The target was an alpha/beta hydrolase from Bacillota, or possibly one domain of it: MSTATVRKERLEFKSGGTACVGYLYGKSTEIPKPCIIMGAGFGGTQDTPSMVAVATAFAQAGFHAFTFDYRNLGESEGEIRQLVSVSDQQEDFMQAIRYIKKHPAVDETRLGL

The starting binder was a 122-residue nanobody, numbered sequentially rather than by an antibody scheme: QVQLQESGGGLVQAGGSLRLSCAASGTISDNYFMGWYRQAPGKERELVAGIFSGFGTGYADSVKGRFTISRDNAKNTVYLQMNSLKPEDTAVYYCAVIITEDIFGGIYRSYWGQGTQVTVSS

Here is the predicted structure of the unmutated complex.
Amino acid sequence: MSTATVRKERLEFKSGGTACVGYLYGKSTEIPKPCIIMGAGFGGTQDTPSMVAVATAFAQAGFHAFTFDYRNLGESEGEIRQLVSVSDQQEDFMQAIRYIKKHPAVDETRLGL
Amino acid sequence: QVQLQESGGGLVQAGGSLRLSCAASGTISDNYFMGWYRQAPGKERELVAGIFSGFGTGYADSVKGRFTISRDNAKNTVYLQMNSLKPEDTAVYYCAVIITEDIFGGIYRSYWGQGTQVTVSS
């Protein structure tokens, strides 16, 4: 049986009382695999083409990639849309890491940033 | 800025071998990916093989066991050894490098070669 299709799983995690949304890219595997974790860039509500390209490349090779929107951006919650706070975004990134390392498909000992 | 120079494509009979080369210029010490994609007529561009920083090498299922990616750090060059070639491997092969300039800000840049044609006749 061949596994051909990259899948995206929509996931939510909490950061500072805010629900943040991300996507776990990968193929089905029997064992946990390494995962790269990527925050969506400044000022955008959509992933950049290069970010999507990285996530897709990792998934096509049998690894995982977790992309997410910082609070106030994209699909993530936040009262003041498109507000960028460095300290809030640092917290969101840290919470994304803590969240995704618990995912059963992810090898918690091999995370990349 | 990174520039990529590809070589090694061509026409080969089924069962044969080719070796593709991709020489990179510029600074690539922070790359996340260096490797090869391919695109056949009427199909989407797909990953073939790559060197994933910190994770090792990875291969598309369709080429595992037949293709081998390697890197010569002194020459800043990536090679794709393609053995046991099949007609379905016919495609334009693209070298790609993807680097991050700011992990926190999600700033990634991709660099692509012009592509080299690989044609596998039956």

The site on the target was largely hydrophobic. It included helical residues from S50 to A61, strand residues C35, I36 and M38 to A40, and loop residues such as P34, G41, F42, F63 and L113. All three of the binder's CDR loops reached this surface, as did framework residues L47 and D61. Every structure and every shift in binding described here was computed, and none was checked by experiment. Each step altered the best design so far, called the parent.

## Step 1: Y32->N

Binder Y32, in CDR1, lay against target I36 and L113 and hydrogen-bonded to the L113 backbone. Carrying Y32->N, the binder was predicted to bind worse than the parent. It could not be placed reliably on the target. A small polar amide probably suited these aliphatic neighbours poorly.

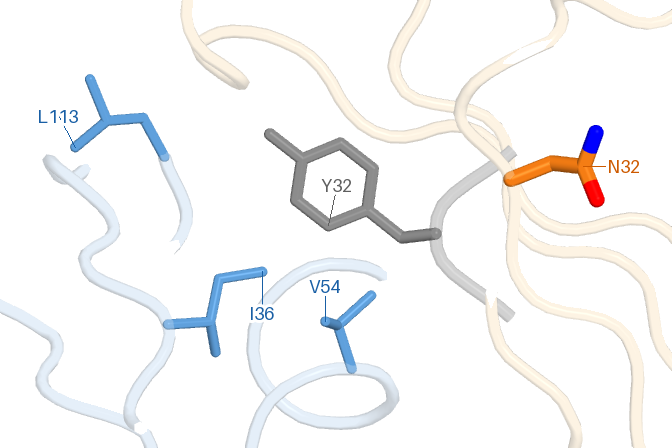
Y32->N laid onto the parent's pose near target I36, V54 and L113, with the old side chain gray, the new one orange and the target's residues blue. Dashes in these pictures mark polar contacts in a single prediction; some don't hold up in repeat predictions, and the text doesn't count them.

## Step 2: F55->Y

In CDR2, binder F55 nestled among target P34, C35, I36, F58, F63 and G112. F55->Y likely made a poorer binder than the parent, and the binding geometry became uncertain. Tyrosine adds only a hydroxyl, but that group may have lacked room or a hydrogen-bond partner in this mostly nonpolar pocket.

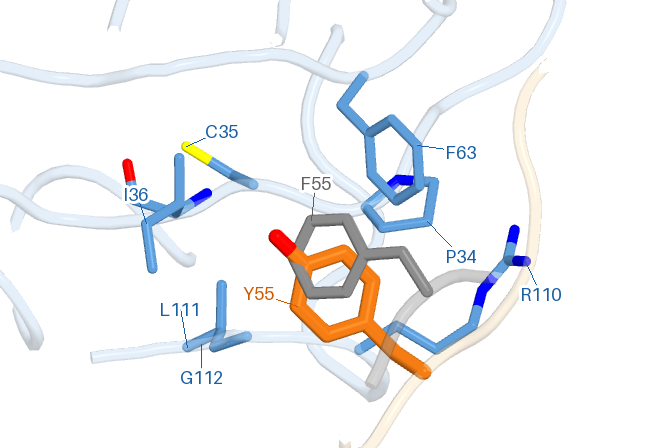
F55->Y among target P34, C35, I36 and F63.

## Step 3: F52->Y

Binder F52, also in CDR2, covered target A57, F58, A61 and F63. Under F52->Y, the predicted affinity moved downward, and no dependable complex emerged. Alanine and phenylalanine side chains cannot hydrogen-bond in the usual way, so burying a hydroxyl against them was probably costly.

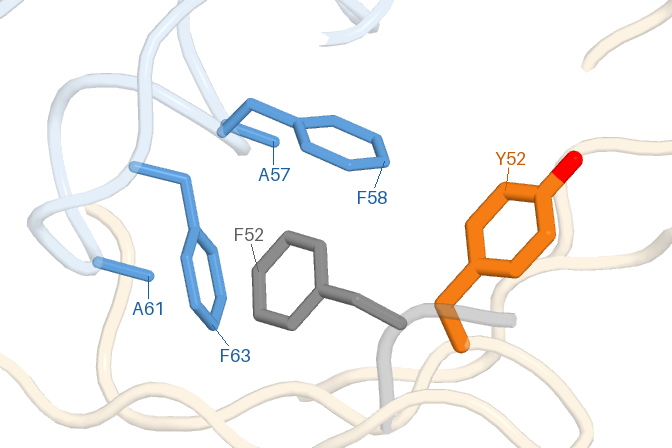
F52->Y laid onto the parent's pose beside target A57, F58, A61 and F63.

## Step 4: Y108->E

Binder Y108, in CDR3, rested on target M38, M51 and V54. With Y108->E, the binder was expected to bind much like the parent, which was kept. The glutamate only grazed target G41, while binder Y32 gained packing on M38 and lost both its packing and its hydrogen bond with L113. These contacts did not explain why a charge could replace the ring so cheaply.

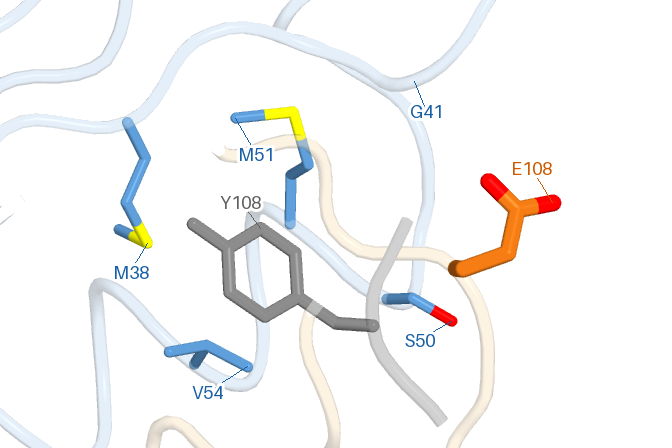
Y108->E near target M38, G41, M51 and V54.

## Step 5: F55->Q and G58->K

Two CDR2 changes came together: binder F55 filled the pocket by target I36 and F63, and binder G58 just brushed target A61. The pair likely gave a weaker binder than the parent, with no trustworthy pose. A polar amide in the pocket or a long, charged side chain replacing glycine could each have been responsible.

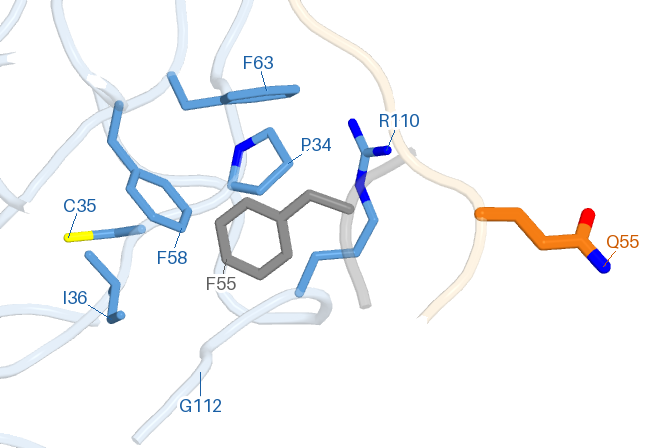
F55->Q laid onto the parent's pose among target P34, I36, F58 and F63.

## Step 6: G58->Y

Binder G58, with its faint contact to target A61, was next changed alone. Under G58->Y, the computed affinity fell, and the binder's position was left unresolved. Glycine takes minimal space and permits unusual backbone angles, so a large ring may have crowded the target helix or strained CDR2.

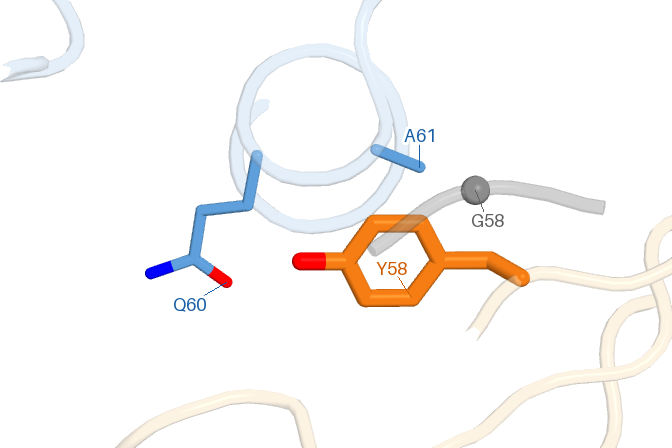
G58->Y beside target Q60 and A61.

## Step 7: D102->N

Binder D102, in CDR3, made only glancing contact with target F42. Carrying D102->N, the binder was predicted to bind about as well as the parent, and the change was not kept. The asparagine had no lasting contact with the target, suggesting that the charge at this peripheral position mattered little.

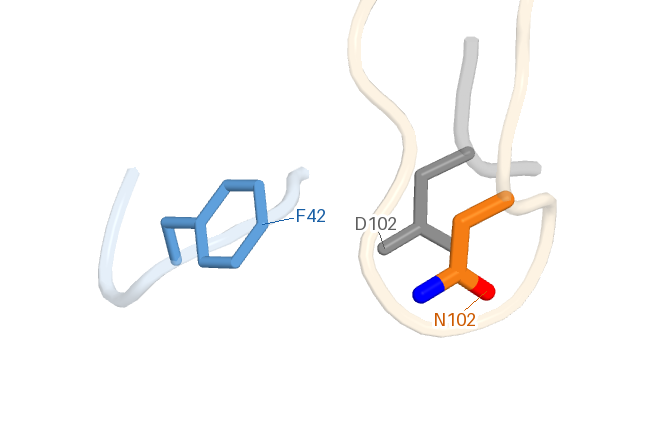
D102->N near target F42.

## Step 8: F55->I and Y108->V

Branched aliphatic residues replaced two binder rings: F55, in the pocket by target I36 and F63, and Y108, over target M38, M51 and V54. The result was likely a poorer binder than the parent, and its placement was doubtful. Both changes kept hydrophobic character but gave up contact area, and their effects could not be separated.

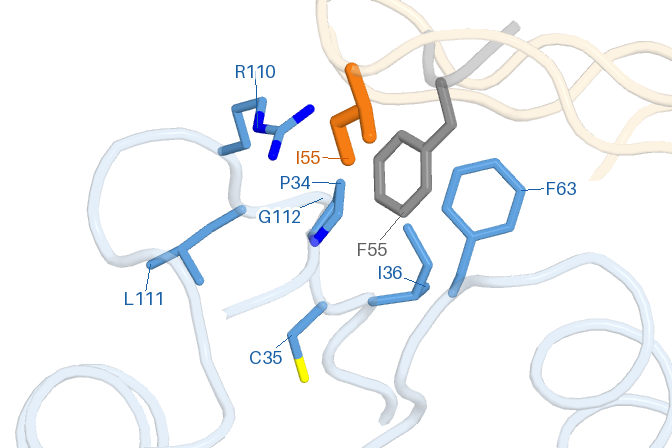
F55->I among target P34, C35, I36 and F63.

## Step 9: G58->I

This step returned to binder G58, at the edge of target A61. Under G58->I, the modelled affinity dropped, and no pose could be relied on. Since an aromatic and an aliphatic replacement had both lost ground, the position probably needed the small size or backbone freedom of glycine.

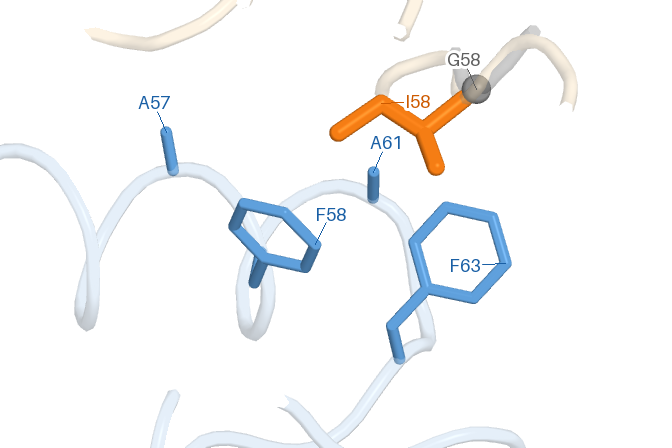
G58->I laid onto the parent's pose near target A57, F58, A61 and F63.

## Step 10: F52->G

F52->G removed the binder ring that spanned target A57, F58, A61 and F63. The binder was predicted to bind less well than the parent and found no well-defined position. The change presumably uncovered the hydrophobic patch and may also have loosened CDR2.

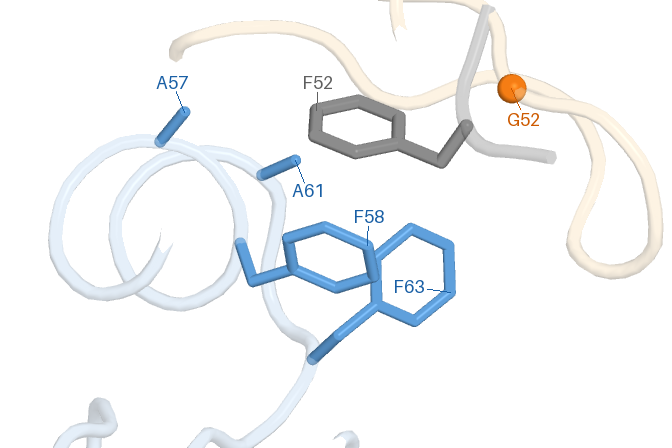
F52->G laid onto the parent's pose opposite target A57, F58, A61 and F63.

## Step 11: F52->W

F52->W offered a larger binder ring to the same target patch, from A57 to F63. This was likely a weaker binder than the parent, again without a credible pose. With glycine, tyrosine and tryptophan all disfavored, the patch appeared to call for a nonpolar group close to phenylalanine in size.

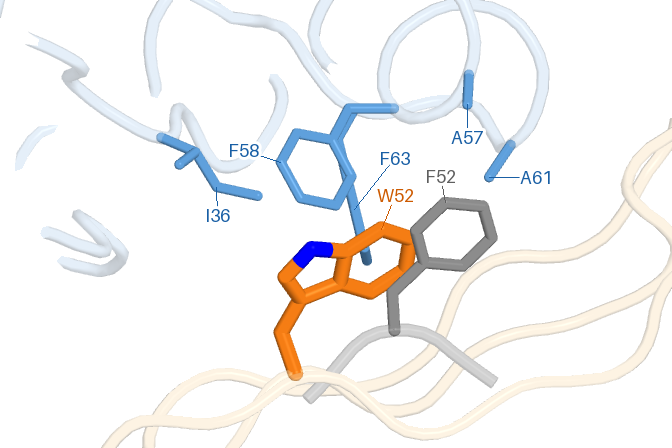
F52->W near target I36, A57, F58, A61 and F63.

## Step 12: Y32->S

Serine replaced binder Y32, which packed against target I36 and L113 and bonded to the latter's backbone. Under Y32->S, the predicted affinity declined, and the complex was poorly determined. Like asparagine, serine probably offered too little nonpolar surface for these surroundings.

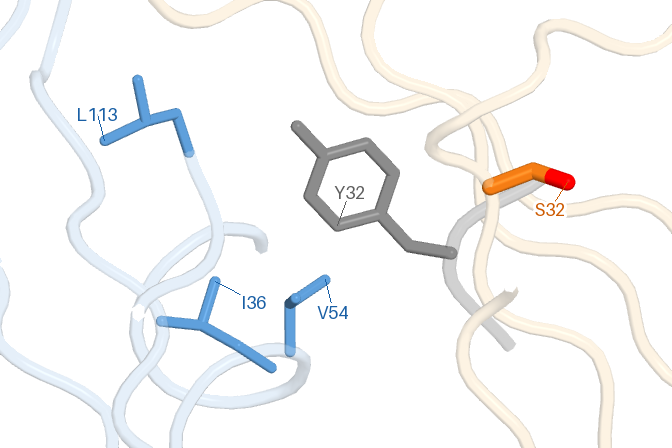
Y32->S beside target I36, V54 and L113.

## Step 13: F55->G

F55->G took away the binder side chain held among target P34, C35, I36, F58, F63 and G112. The binder was expected to bind worse than the parent, and it could not be docked with confidence. Leaving the pocket empty was the probable cause.

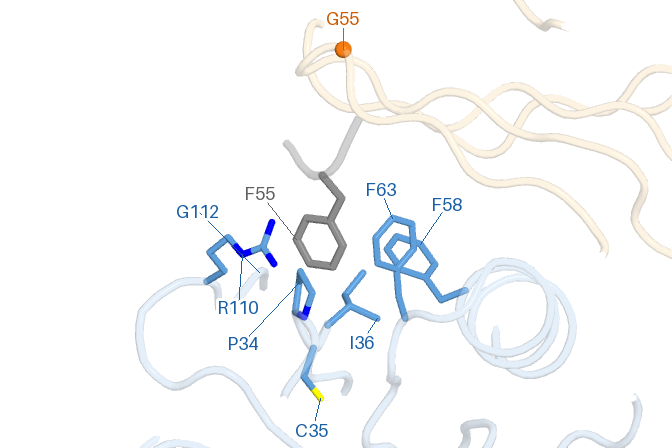
F55->G laid onto the parent's pose by target P34, I36, F58 and F63.

## Step 14: F55->V

Valine next replaced binder F55 in the pocket by target I36 and F63. F55->V was likely on par with the parent, which was retained. The variant's pose was uncertain, however, so the tie deserved caution. A compact hydrophobic group may have partly stood in for the ring, but no reliable contacts showed this.

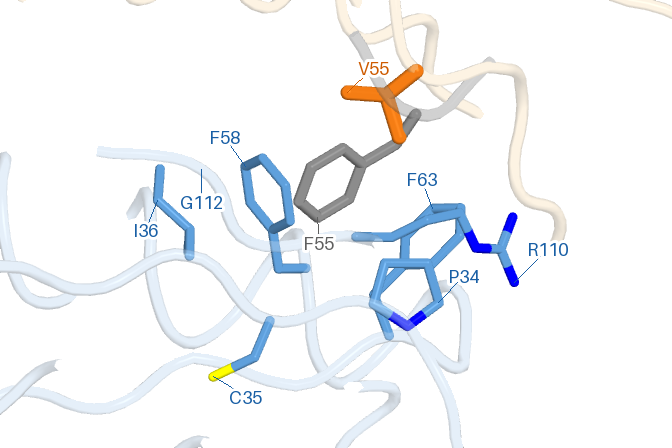
F55->V laid onto the parent's pose among target P34, I36, F58 and F63.

## Step 15: G105->D

Binder G105, in CDR3, skimmed target G39, A40, G41 and F42. Under G105->D, the predicted affinity moved upward, and the variant became the parent. The D105 backbone formed a hydrogen bond with that of target G41, although binder Y32 no longer packed against L113. Glycine-rich stretches leave their main chain accessible, and aspartate may have steadied CDR3 in a shape able to pair with this one.

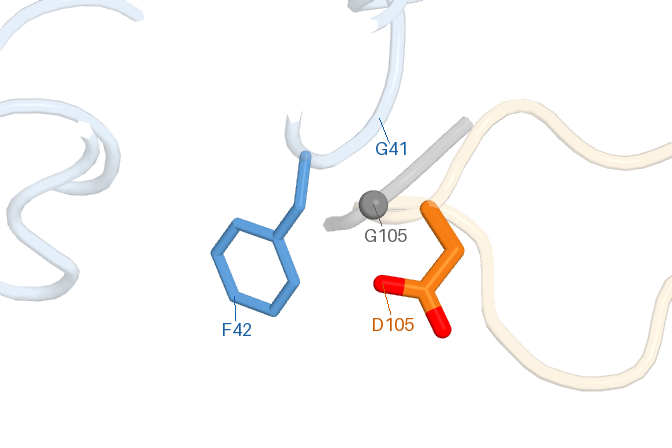
G105->D beside target G41 and F42.

## Step 16: I103->V and G106->H

In the new parent's CDR3, I103 leaned on target L113, and G106 lightly touched target G39, G41, S50 and M51. Carrying I103->V and G106->H, the binder was predicted to bind far worse than the parent. No convincing pose remained. Histidine may have been too bulky so near the target backbone, though the shortening of I103 could also have contributed.

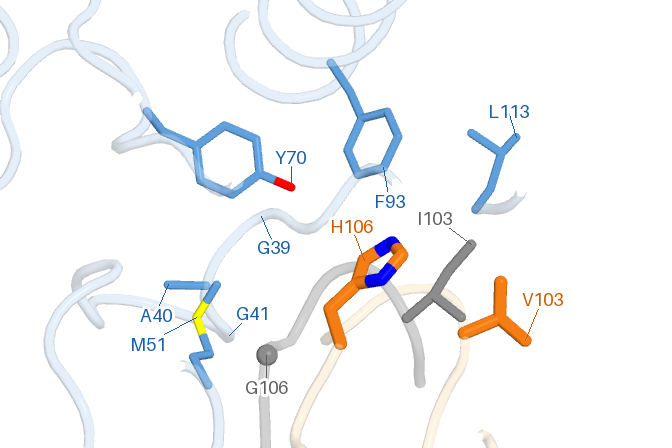
G106->H and I103->V near target G39, G41, M51, F93 and L113.

## Step 17: I99->V and S110->F

Neither I99 nor S110, both in the binder's CDR3, had persistent contact with the target. I99->V with S110->F likely made a better binder than the parent, and both were carried forward. V99 still made no stable contact, whereas F110 settled onto target S50, A53 and V54, and binder Y32 regained its packing on L113. A ring covering small helical side chains was a plausible source of the gain, but neither change was tested alone.

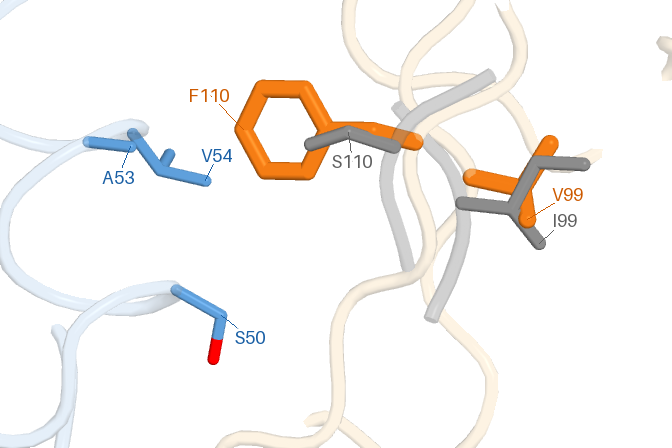
S110->F and I99->V, with target S50, A53 and V54.

## Step 18: Y32->V

Binder Y32 again lay against target I36 and L113, with its hydrogen bond to the L113 backbone. Under Y32->V, the computed affinity rose, and this design became the parent. Valine gave up those contacts and packed against target F58 instead. Set beside asparagine and serine, this suggested that nonpolar character mattered more here than size or the hydrogen bond, although those two were tried in an earlier parent.

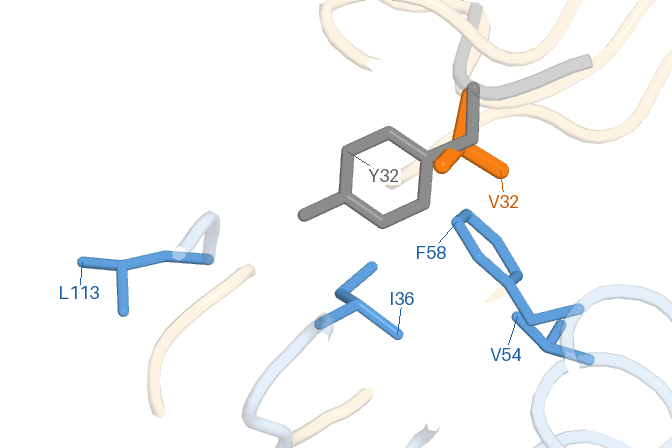
Y32->V among target I36, V54, F58 and L113.

## Step 19: F55->I and G106->N

Binder F55 still occupied the pocket by target I36 and F63, and the backbone of binder G106 now hydrogen-bonded to that of target G39. With F55->I and G106->N, the binder was predicted to bind far worse than the parent and had no secure pose. Both large losses had involved replacing G106, hinting that this close approach left no room for a side chain. Each, however, included a second change.

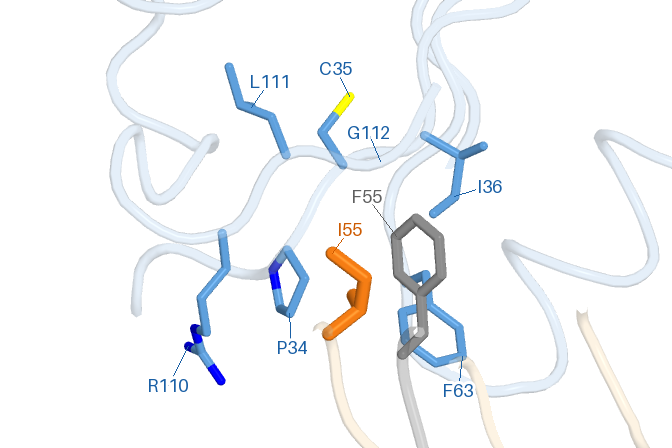
F55->I among target P34, C35, I36 and F63.

## The final design and what the target favored

The best design came from step 18 and carried Y32->V, I99->V, G105->D and S110->F. It was predicted to bind far better than the starting nanobody, with a confidently modelled interface.

Its sequence was: QVQLQESGGGLVQAGGSLRLSCAASGTISDNVFMGWYRQAPGKERELVAGIFSGFGTGYADSVKGRFTISRDNAKNTVYLQMNSLKPEDTAVYYCAVIVTEDIFDGIYRFYWGQGTQVTVSS

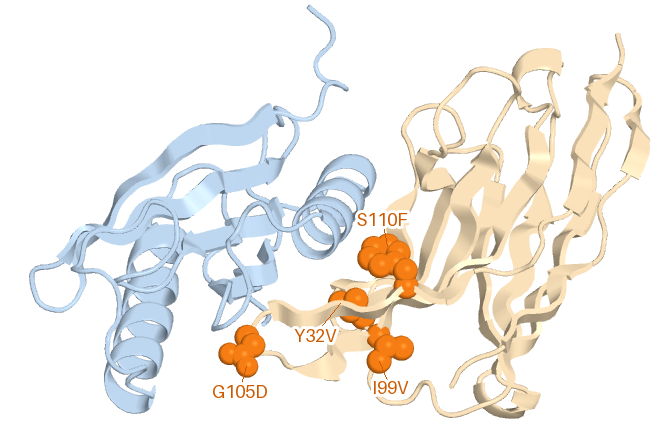
The whole final complex, with the target pale blue, the binder pale orange and the side chains that differ from the start as orange spheres.

The predictions favored a closely fitted hydrophobic core. Binder F52 covered target A57, F58, A61 and F63, and F55 filled the adjoining pocket by P34, C35 and I36. Phenylalanine was unsurpassed at both, with valine at 55 managing only a doubtful tie. A compact nonpolar residue suited binder position 32, against target F58, and the favored design had a ring at 110, over target S50, A53 and V54. Binder I98 and Y108 also met target V54, although the ring at 108 seemed dispensable in the starting design.

Beside this core, the models favored main-chain pairing by CDR3. The binder's F104 backbone bonded to target Y70, D105 to the backbones of G41 and F42, and G106 to that of G39. In the framework, binder L47 rested on target Q60 and A61, and D61 formed a salt bridge with target K27.

The predictions argued against small polar residues at binder position 32, against adding a hydroxyl to or removing the side chain at 52 or 55, and against a larger ring at 52. They also favored keeping glycine at 58 and, on less direct evidence, at 106.